Mutating an antibody Fv against ferredoxin

The target is ferredoxin: MADLSLKWKQNMHGKMFVDQSCIACDACVLAAPDNFKMDEDEGHAFVSKQPASAEEEAACKEAMDGCPVEAIGDFGEQEEA

The starting Fv, numbered sequentially along each chain, is: VH: EVQLVQSGPELKKPGASVKVSCKASGYNSTIRAINWVRQAPGQGLEWMGWIIAAPNEPTYADDFKGRFVFSLDTSVSTAYLQISSLKAEDTAVYYCERNAGPSNWGQGTLVTVSS VL: DIQVTQSPSSLSASVGDRVTITCITSTDSKYNLNWYQQKPGKVPKLLISGAIRLKPGVPSRFSGSGSGTDFTLTISSLQPEDVATYYCLQLAKGSATFGQGTKVEIK

This is the structural model for those sequences.
Amino acid sequence: MADLSLKWKQNMHGKMFVDQSCIACDACVLAAPDNFKMDEDEGHAFVSKQPASAEEEAACKEAMDGCPVEAIGDFGEQEEA
Amino acid sequence: EVQLVQSGPELKKPGASVKVSCKASGYNSTIRAINWVRQAPGQGLEWMGWIIAAPNEPTYADDFKGRFVFSLDTSVSTAYLQISSLKAEDTAVYYCERNAGPSNWGQGTLVTVSS
Amino acid sequence: DIQVTQSPSSLSASVGDRVTITCITSTDSKYNLNWYQQKPGKVPKLLISGAIRLKPGVPSRFSGSGSGTDFTLTISSLQPEDVATYYCLQLAKGSATFGQGTKVEIK
């Protein structure tokens, strides 16, 4: 499960986030290209745009479900403990 | 520019143990994840597993559960592979790869196990 | 158990030829497939991640295609420096599996 305290600062504020366990596999960028980008220099994905339609919500869910290291969460608006 | 520098070659007898190190150095040398990959002489690549710094938890491929232990010391940017109860079939080059940044491979560590 | 089958095991082609290497996975990978190049005596290098995303600095003659279970690496015009063994790697939750490799040689 993704760790909110380890989310990348590059993530657009909102429910979707990528945490520091990301291994840069690109799967999420392919599943939800409108919502995720790869930072090639740092070697991790980040949320470039929060989902704004039913189609983007489904794509982000696919991206989250397909992450091999479970680095993507959908609870990014919760406060850190 | 990041470099992964692995420890030197090892010659061991069956039943012994070995510990291979993989140190990241240079600009942006933070380790977030390390893959371990084995290549026996004349053979293909074999994924052994990975270790991810947060939550500092190893994952092993099925064939590598048991005698193989990954660890990570982030304070010195070094990953380790320990192999116990060495067998002749453990003879291989062992690579570390950093693929949670720019993809970098260590130079490989030859471990030779012979009686 | 996840199996990843590459074909062919080896091939020999002329400079300028189009080269195609396939990787078939026993389970649905969606986009979770990488391609690596290992030149003789060298360490492997990541060419493509996410099945189709070419990594920076990799020549544009390399391309990846496919999703799910059938994946292809294509070299549009083979060059002498492309002599290598190519591997696909399937990523899944908590696992990864290399194909057996495809050795590419120049005639």

Every effect described here rests on how a model rates the interface it predicts, so structures and outcomes alike are computed rather than measured.

Trial 1 changes light-chain G to S at position 94, and the design comes out about level with the start in the prediction. Both residues form a backbone-to-backbone hydrogen bond with target P68. That bond needs no side chain, which may be why a small one makes little difference. The starting design remains the current lead.

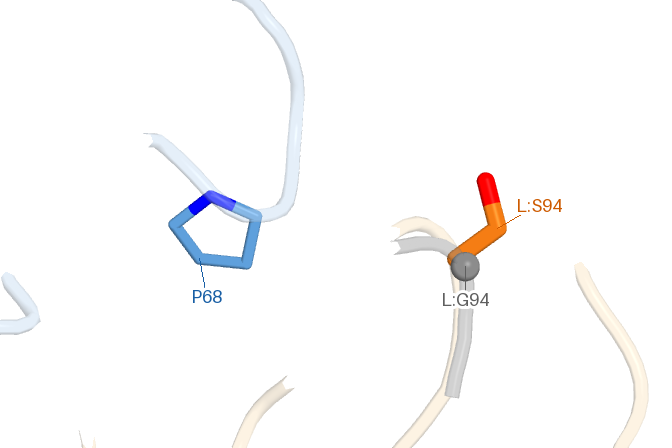
Light-chain G to S at position 94 beside target P68, with the old side chain in gray, the new one in orange and target residues in blue. Here and below, any dashes link polar atoms that lie close in one sampled model; the text counts only contacts that most of the models share.

Trial 2 combines heavy-chain N to R at position 28 with light-chain K to Q at position 55 and K to P at position 93. The result is a poorer predicted binder and is dropped. R28 gains a salt bridge with target E42, but Q55 gives up the bridges to target D26 and E40, and P93 loses the hydrogen bond to the backbone of target D65. Removing the lysines from this acidic surface probably costs more than the arginine returns.

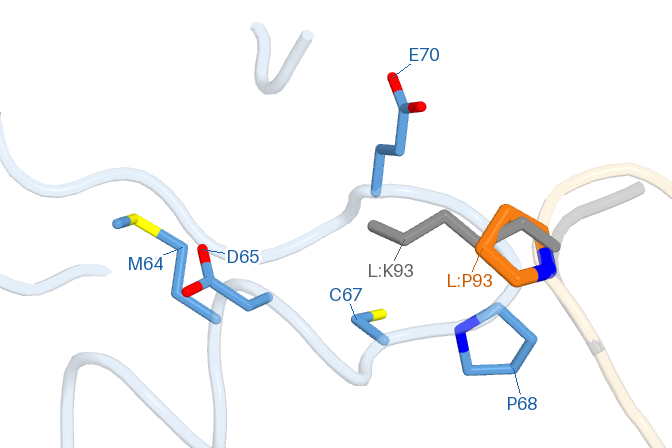
Light-chain K to P at position 93, with target M64, D65, C67, P68 and E70.

Trial 3 changes heavy-chain P to K at position 55 and comes out ahead in the prediction. The proline has no steady contact with the target. The lysine lies against target S21, hydrogen bonds to it and to the backbone of M1, and forms a salt bridge with D19. Neighbouring heavy-chain A54 also meets target Q20. A long, flexible hydrogen-bond donor seems to reach a loop that proline cannot. This design becomes the current lead.

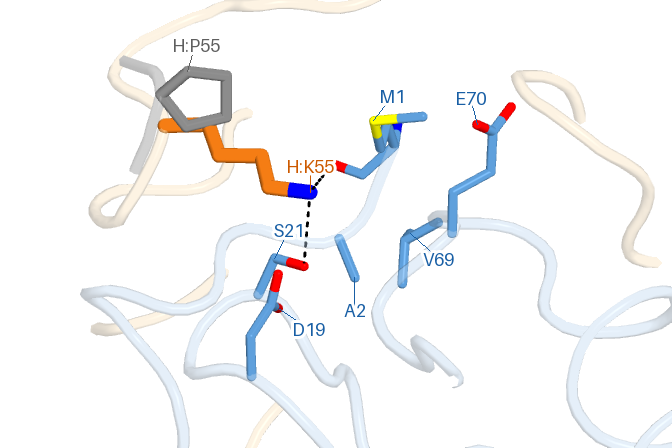
Heavy-chain P to K at position 55, with target M1, D19, S21 and V69.

Trial 4 makes heavy-chain I to L at position 52, plus light-chain Y to T at position 31 and G to S at position 50. It falls far behind the current lead in the prediction. Heavy-chain L52 keeps target V69 but loses S21, while light-chain T31 keeps target L30 but loses A31. S50 presses on target D26, which the glycine only grazes. Thinner coverage of the target's loop and helix may be responsible, as may crowding at position 50.

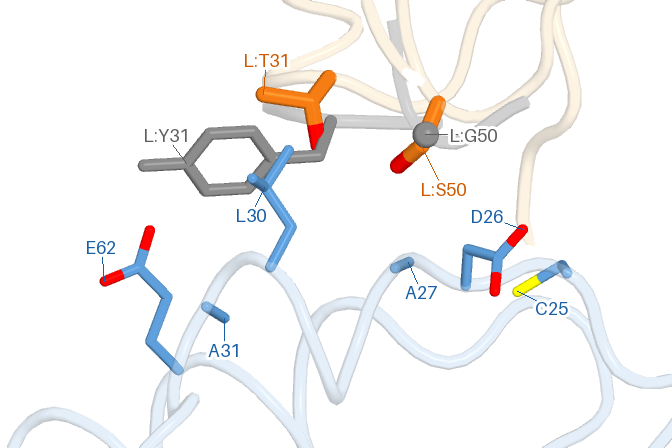
Light-chain G to S at position 50 and Y to T at position 31, with target D26, L30 and A31.

Trial 5 introduces heavy-chain I to D at position 52 and G to L at position 101, with light-chain I to F at position 52. This is a poorer predicted binder than the current lead. D52 hydrogen bonds to target S21 but abandons the hydrophobic contact with V69. L101 reaches target A24, M38 and E40 at the expense of a backbone hydrogen bond with G43. Light-chain F52 covers target L30 as the isoleucine does, so the heavy-chain mutations are the likelier causes.

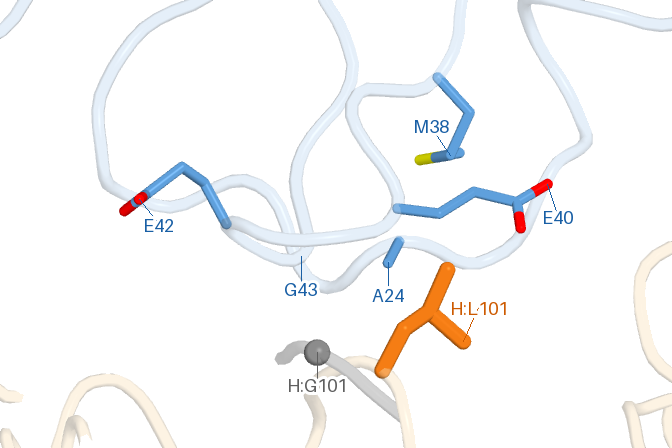
Heavy-chain G to L at position 101, with target A24, M38, E40 and G43.

Trial 6 changes heavy-chain N to S at position 99 and A to T at position 100, and light-chain S to T at position 29. The prediction is essentially unchanged, and the current lead stays. S99 largely lets go of target I23 while T100 takes up that contact, so the effects may cancel. Light-chain position 29 has no steady contact with either side chain.

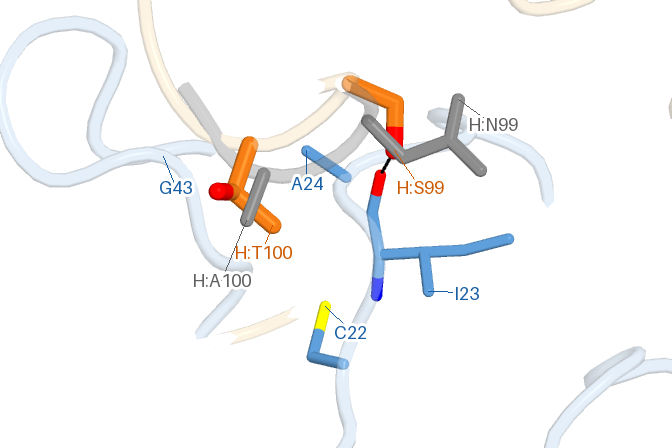
Heavy-chain N to S at position 99 and A to T at position 100, with target C22, I23, A24 and G43.

Trial 7 makes three light-chain mutations: Y to N at position 31, N to W at position 32 and G to V at position 94. The design is a far poorer predicted binder and is discarded. N31 loses target A31. W32 rests on target A27 and G66 but lacks the asparagine's hydrogen bond to the G66 backbone. Target P68 loses both its backbone bond with position 94 and its contact with light-chain L91. The bulkier residues may displace these loops, though no mutation can be singled out.

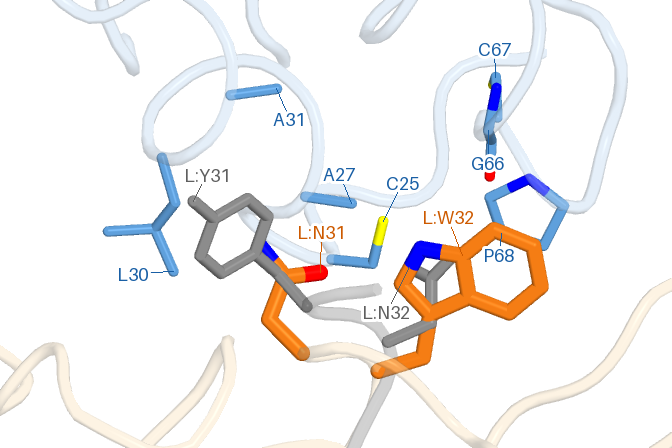
Light-chain Y to N at position 31 and N to W at position 32, with target A27, L30, A31, G66 and P68.

Trial 8 changes heavy-chain A to Q at position 54 and roughly ties with the current lead in the prediction. The longer side chain keeps target Q20 and exchanges S21 for L6. Next door, heavy-chain K55 trades its bonds with target M1 and D19 for a hydrogen bond to the V69 backbone, suggesting that its salt bridge is dispensable. The mutation is not kept.

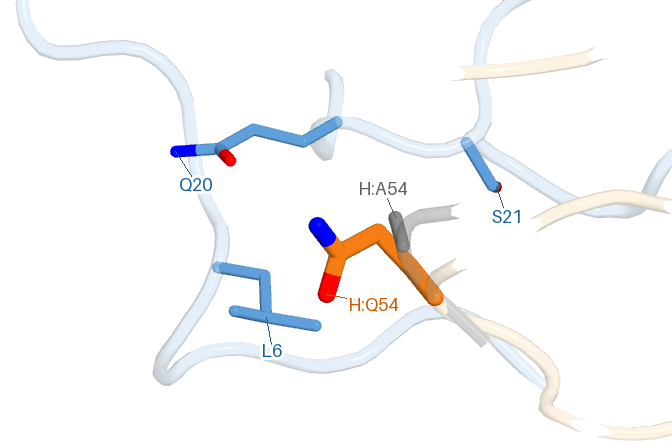
Heavy-chain A to Q at position 54, with target L6, Q20 and S21.

Trial 9 combines heavy-chain N to L at position 99 and S to R at position 103 with light-chain Y to F at position 31. Together they give a better predicted binder. L99 keeps the contact with target I23 and offers it a nonpolar partner. R103 only brushes target I23 and A24, but adds positive charge near an acidic protein. F31 covers target L30 and A31 as the tyrosine does, so the hydroxyl appears unnecessary. Any of these could contribute, and all three pass into the current lead.

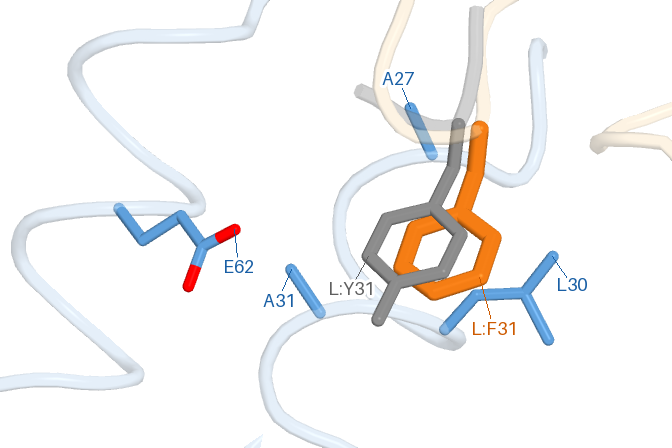
Light-chain Y to F at position 31, with target A27, L30, A31 and E62.

Trial 10 makes heavy-chain A to N at position 100, with light-chain N to L at position 32 and R to L at position 53. Predicted binding stays about the same, and the current lead holds. L32 swaps the hydrogen bond to target G66 for contact with C25, A27 and P68. L53 still lies on target D26 and L30 but loses the salt bridges to D26 and E40. Position 100 remains peripheral. New nonpolar contact may offset the lost polar bonds.

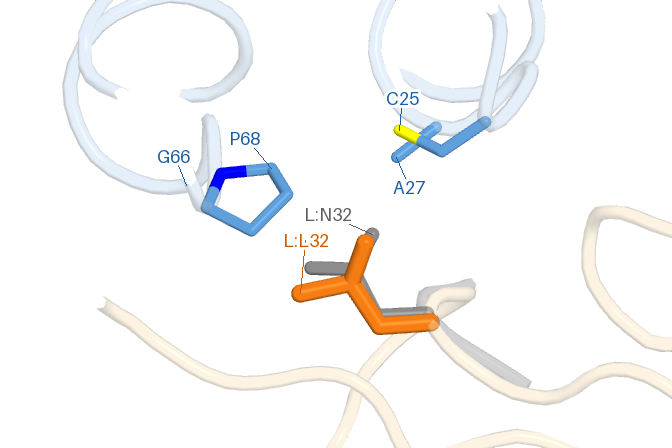
Light-chain N to L at position 32, with target C25, A27, G66 and P68.

Trial 11 changes heavy-chain R to D at position 32 and comes out behind the current lead in the prediction. The arginine lies against target W8 and hydrogen bonds to the backbone of E42 and G43, whereas the aspartate makes no lasting contact. It is probably too short to reach W8, it cannot donate to backbone carbonyls, and its charge is ill suited to this acidic loop.

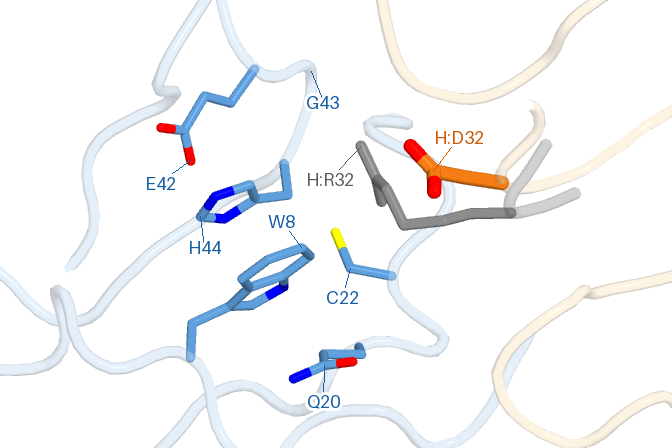
Heavy-chain R to D at position 32, with target W8, E42 and G43.

Trial 12 changes heavy-chain A to N at position 100 on its own, and the prediction hardly moves. Both side chains only skim the target near G43. Heavy-chain G101 loses its backbone hydrogen bond to that residue, apparently at little cost. The current lead is unchanged.

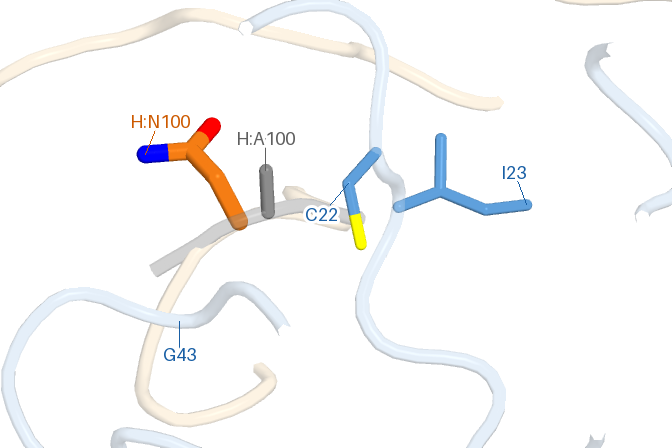
Heavy-chain A to N at position 100, with target C22, I23 and G43.

Trial 13 brings together heavy-chain I to L at position 52 and light-chain K to R at position 30 and G to F at position 50. The prediction puts it far behind the current lead. Heavy-chain L52 holds target V69 but loses S21 and I23. R30 gains a salt bridge with target E62. F50 spreads over target D26, A27 and L30 and loses the backbone bond to C25, while light-chain F31 loses target A31 and light-chain N32 its bond to target G66. The new ring may prop the interface open. As in trial 4, however, leucine at heavy-chain 52 accompanies a larger residue at light-chain 50, so their effects cannot be separated.

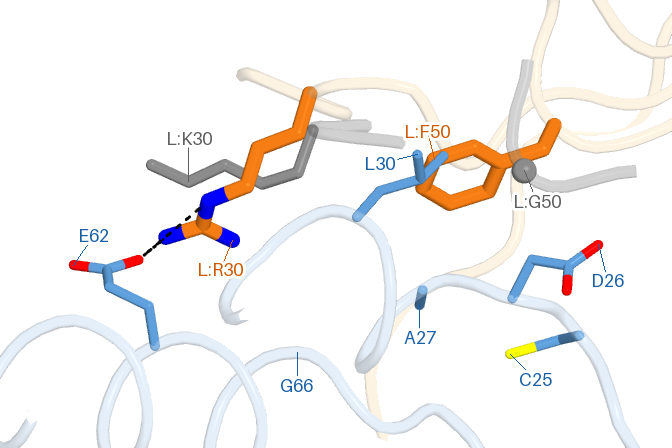
Light-chain G to F at position 50 and K to R at position 30, with target C25, D26, A27, L30 and E62.

Trial 14 changes heavy-chain R to Y at position 32 and A to V at position 54, and light-chain R to L at position 53. The outcome is a poorer predicted binder, which is set aside. Y32 preserves contact with target W8 but not the arginine's bonds to the E42 and G43 backbone. V54 adds target L6 and Q20, and L53 again forfeits the salt bridges to target D26 and E40. Given trials 10 and 11, losing heavy-chain R32 is the likeliest cause.

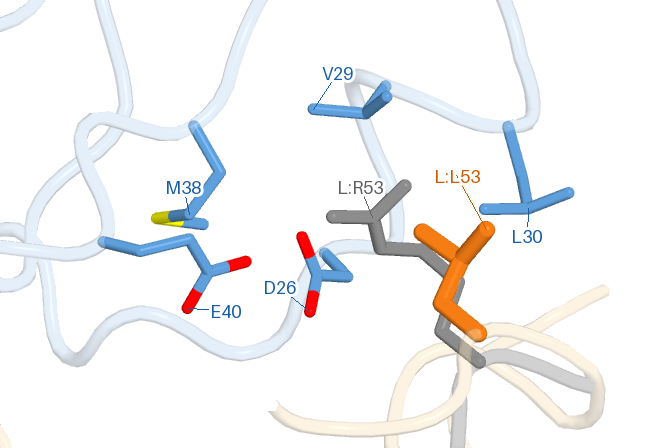
Light-chain R to L at position 53, with target D26, L30 and E40.

Trial 15 makes three heavy-chain mutations: N to T at position 28, A to T at position 53 and A to N at position 100. The design comes out ahead in the prediction and becomes the current lead. The new residues touch the target faintly or not at all, so their own contacts do not explain this. Elsewhere, heavy-chain S29 meets target E42, heavy-chain W50 meets target I23, and heavy-chain R32 bonds to the backbone of target Q20, although backbone-to-backbone bonds with target G43 and C25 disappear. Since N100 alone is neutral, the threonines or the combination may reposition the loops.

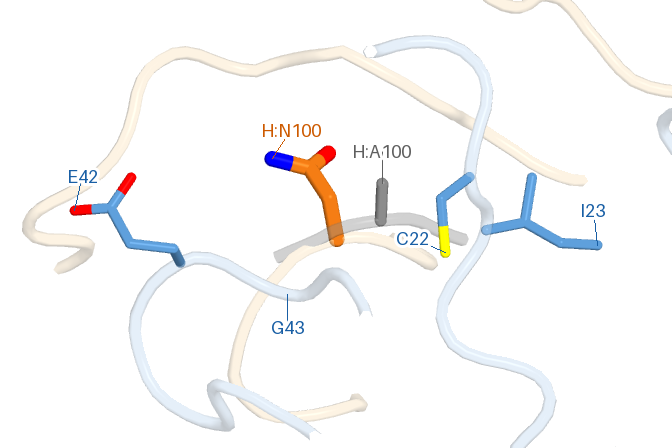
Heavy-chain A to N at position 100, with target C22, I23, E42 and G43.

Trial 16 changes heavy-chain G to N at position 101, giving a poorer predicted binder than the current lead. The glycine only skirts the target loop from E40 to G43, while the asparagine bonds to the E40 backbone and leans on G43. However, heavy-chain S29, R32 and I52 lose their respective contacts with target E42, Q20 and I23. A side chain here seems to disturb the surrounding fit, in keeping with the leucine result in trial 5.

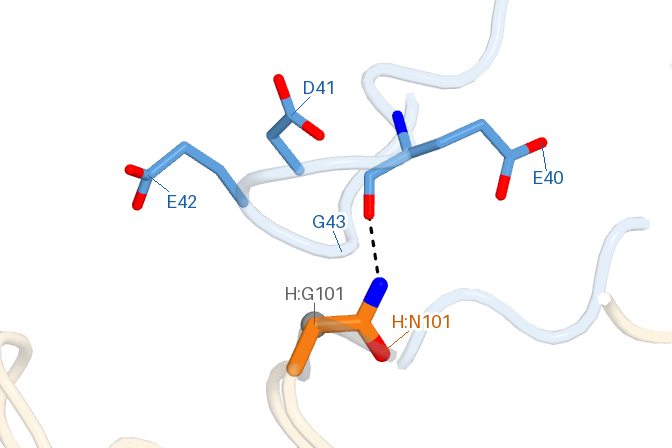
Heavy-chain G to N at position 101, with target E40, D41, E42 and G43.

Trial 17 combines heavy-chain T to A at position 53 and N to Y at position 100 with light-chain K to G at position 30. It comes out behind in the prediction and is not kept. Position 53 stays out of contact and Y100 remains marginal, while G30 loses the lysine's contact with target G66. Heavy-chain S29 also loses target E42, and heavy-chain R32 its bonds to target Q20 and C22. Both the missing lysine and a reversal of the shifts from trial 15 are plausible causes.

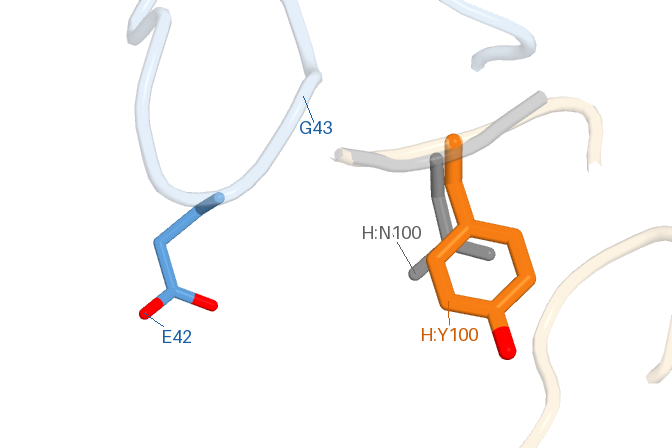
Heavy-chain N to Y at position 100, with target E42 and G43.

The best design overall comes from trial 15 and is a far better predicted binder than the start. It carries heavy-chain T28, T53, K55, L99, N100 and R103, and light-chain F31.

Its sequence is: VH: EVQLVQSGPELKKPGASVKVSCKASGYTSTIRAINWVRQAPGQGLEWMGWIITAKNEPTYADDFKGRFVFSLDTSVSTAYLQISSLKAEDTAVYYCERLNGPRNWGQGTLVTVSS VL: DIQVTQSPSSLSASVGDRVTITCITSTDSKFNLNWYQQKPGKVPKLLISGAIRLKPGVPSRFSGSGSGTDFTLTISSLQPEDVATYYCLQLAKGSATFGQGTKVEIK

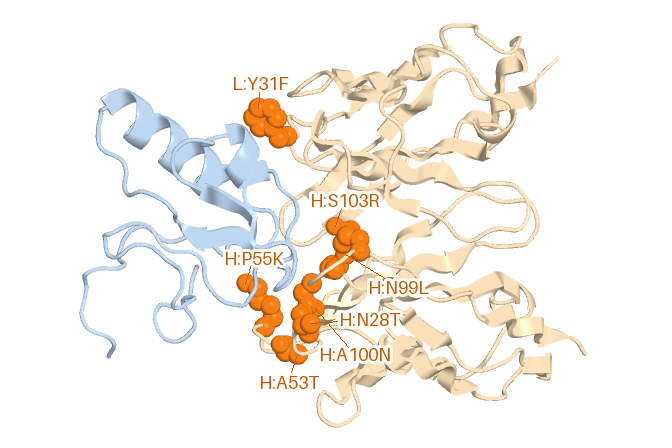
The whole final complex, with the target in pale blue, the binder in pale orange and side chains that differ from the start as orange spheres.

Against this target, the predictions favor long, positively charged hydrogen-bond donors around compact hydrophobic contacts. The clearest cases, each tested alone, are heavy-chain R32, which joins target W8 to the E42 and G43 backbone, and heavy-chain K55 beside target S21 and V69. Light-chain K55 and K93, facing target D26 and D65, also appear worth keeping. Light-chain R53 bridges to target D26 and E40, though one combination tolerates its loss.

Support for the hydrophobic positions comes from combined mutations. It points to isoleucine at heavy-chain 52, working with heavy-chain W50 over target I23 and V69, leucine at heavy-chain 99 against target I23, and an aromatic ring at light-chain 31 across target A27, L30 and A31. Light-chain N32, L91 and a small residue at 94 hold the target around G66 and P68.

The predictions disfavor an acid at heavy-chain 32 and added bulk at heavy-chain G101. Less directly, they argue against enlarging light-chain G50, putting a small polar residue at light-chain 31 or replacing heavy-chain I52. A larger side chain's new contacts tend not to help when they cost those its neighbours already make.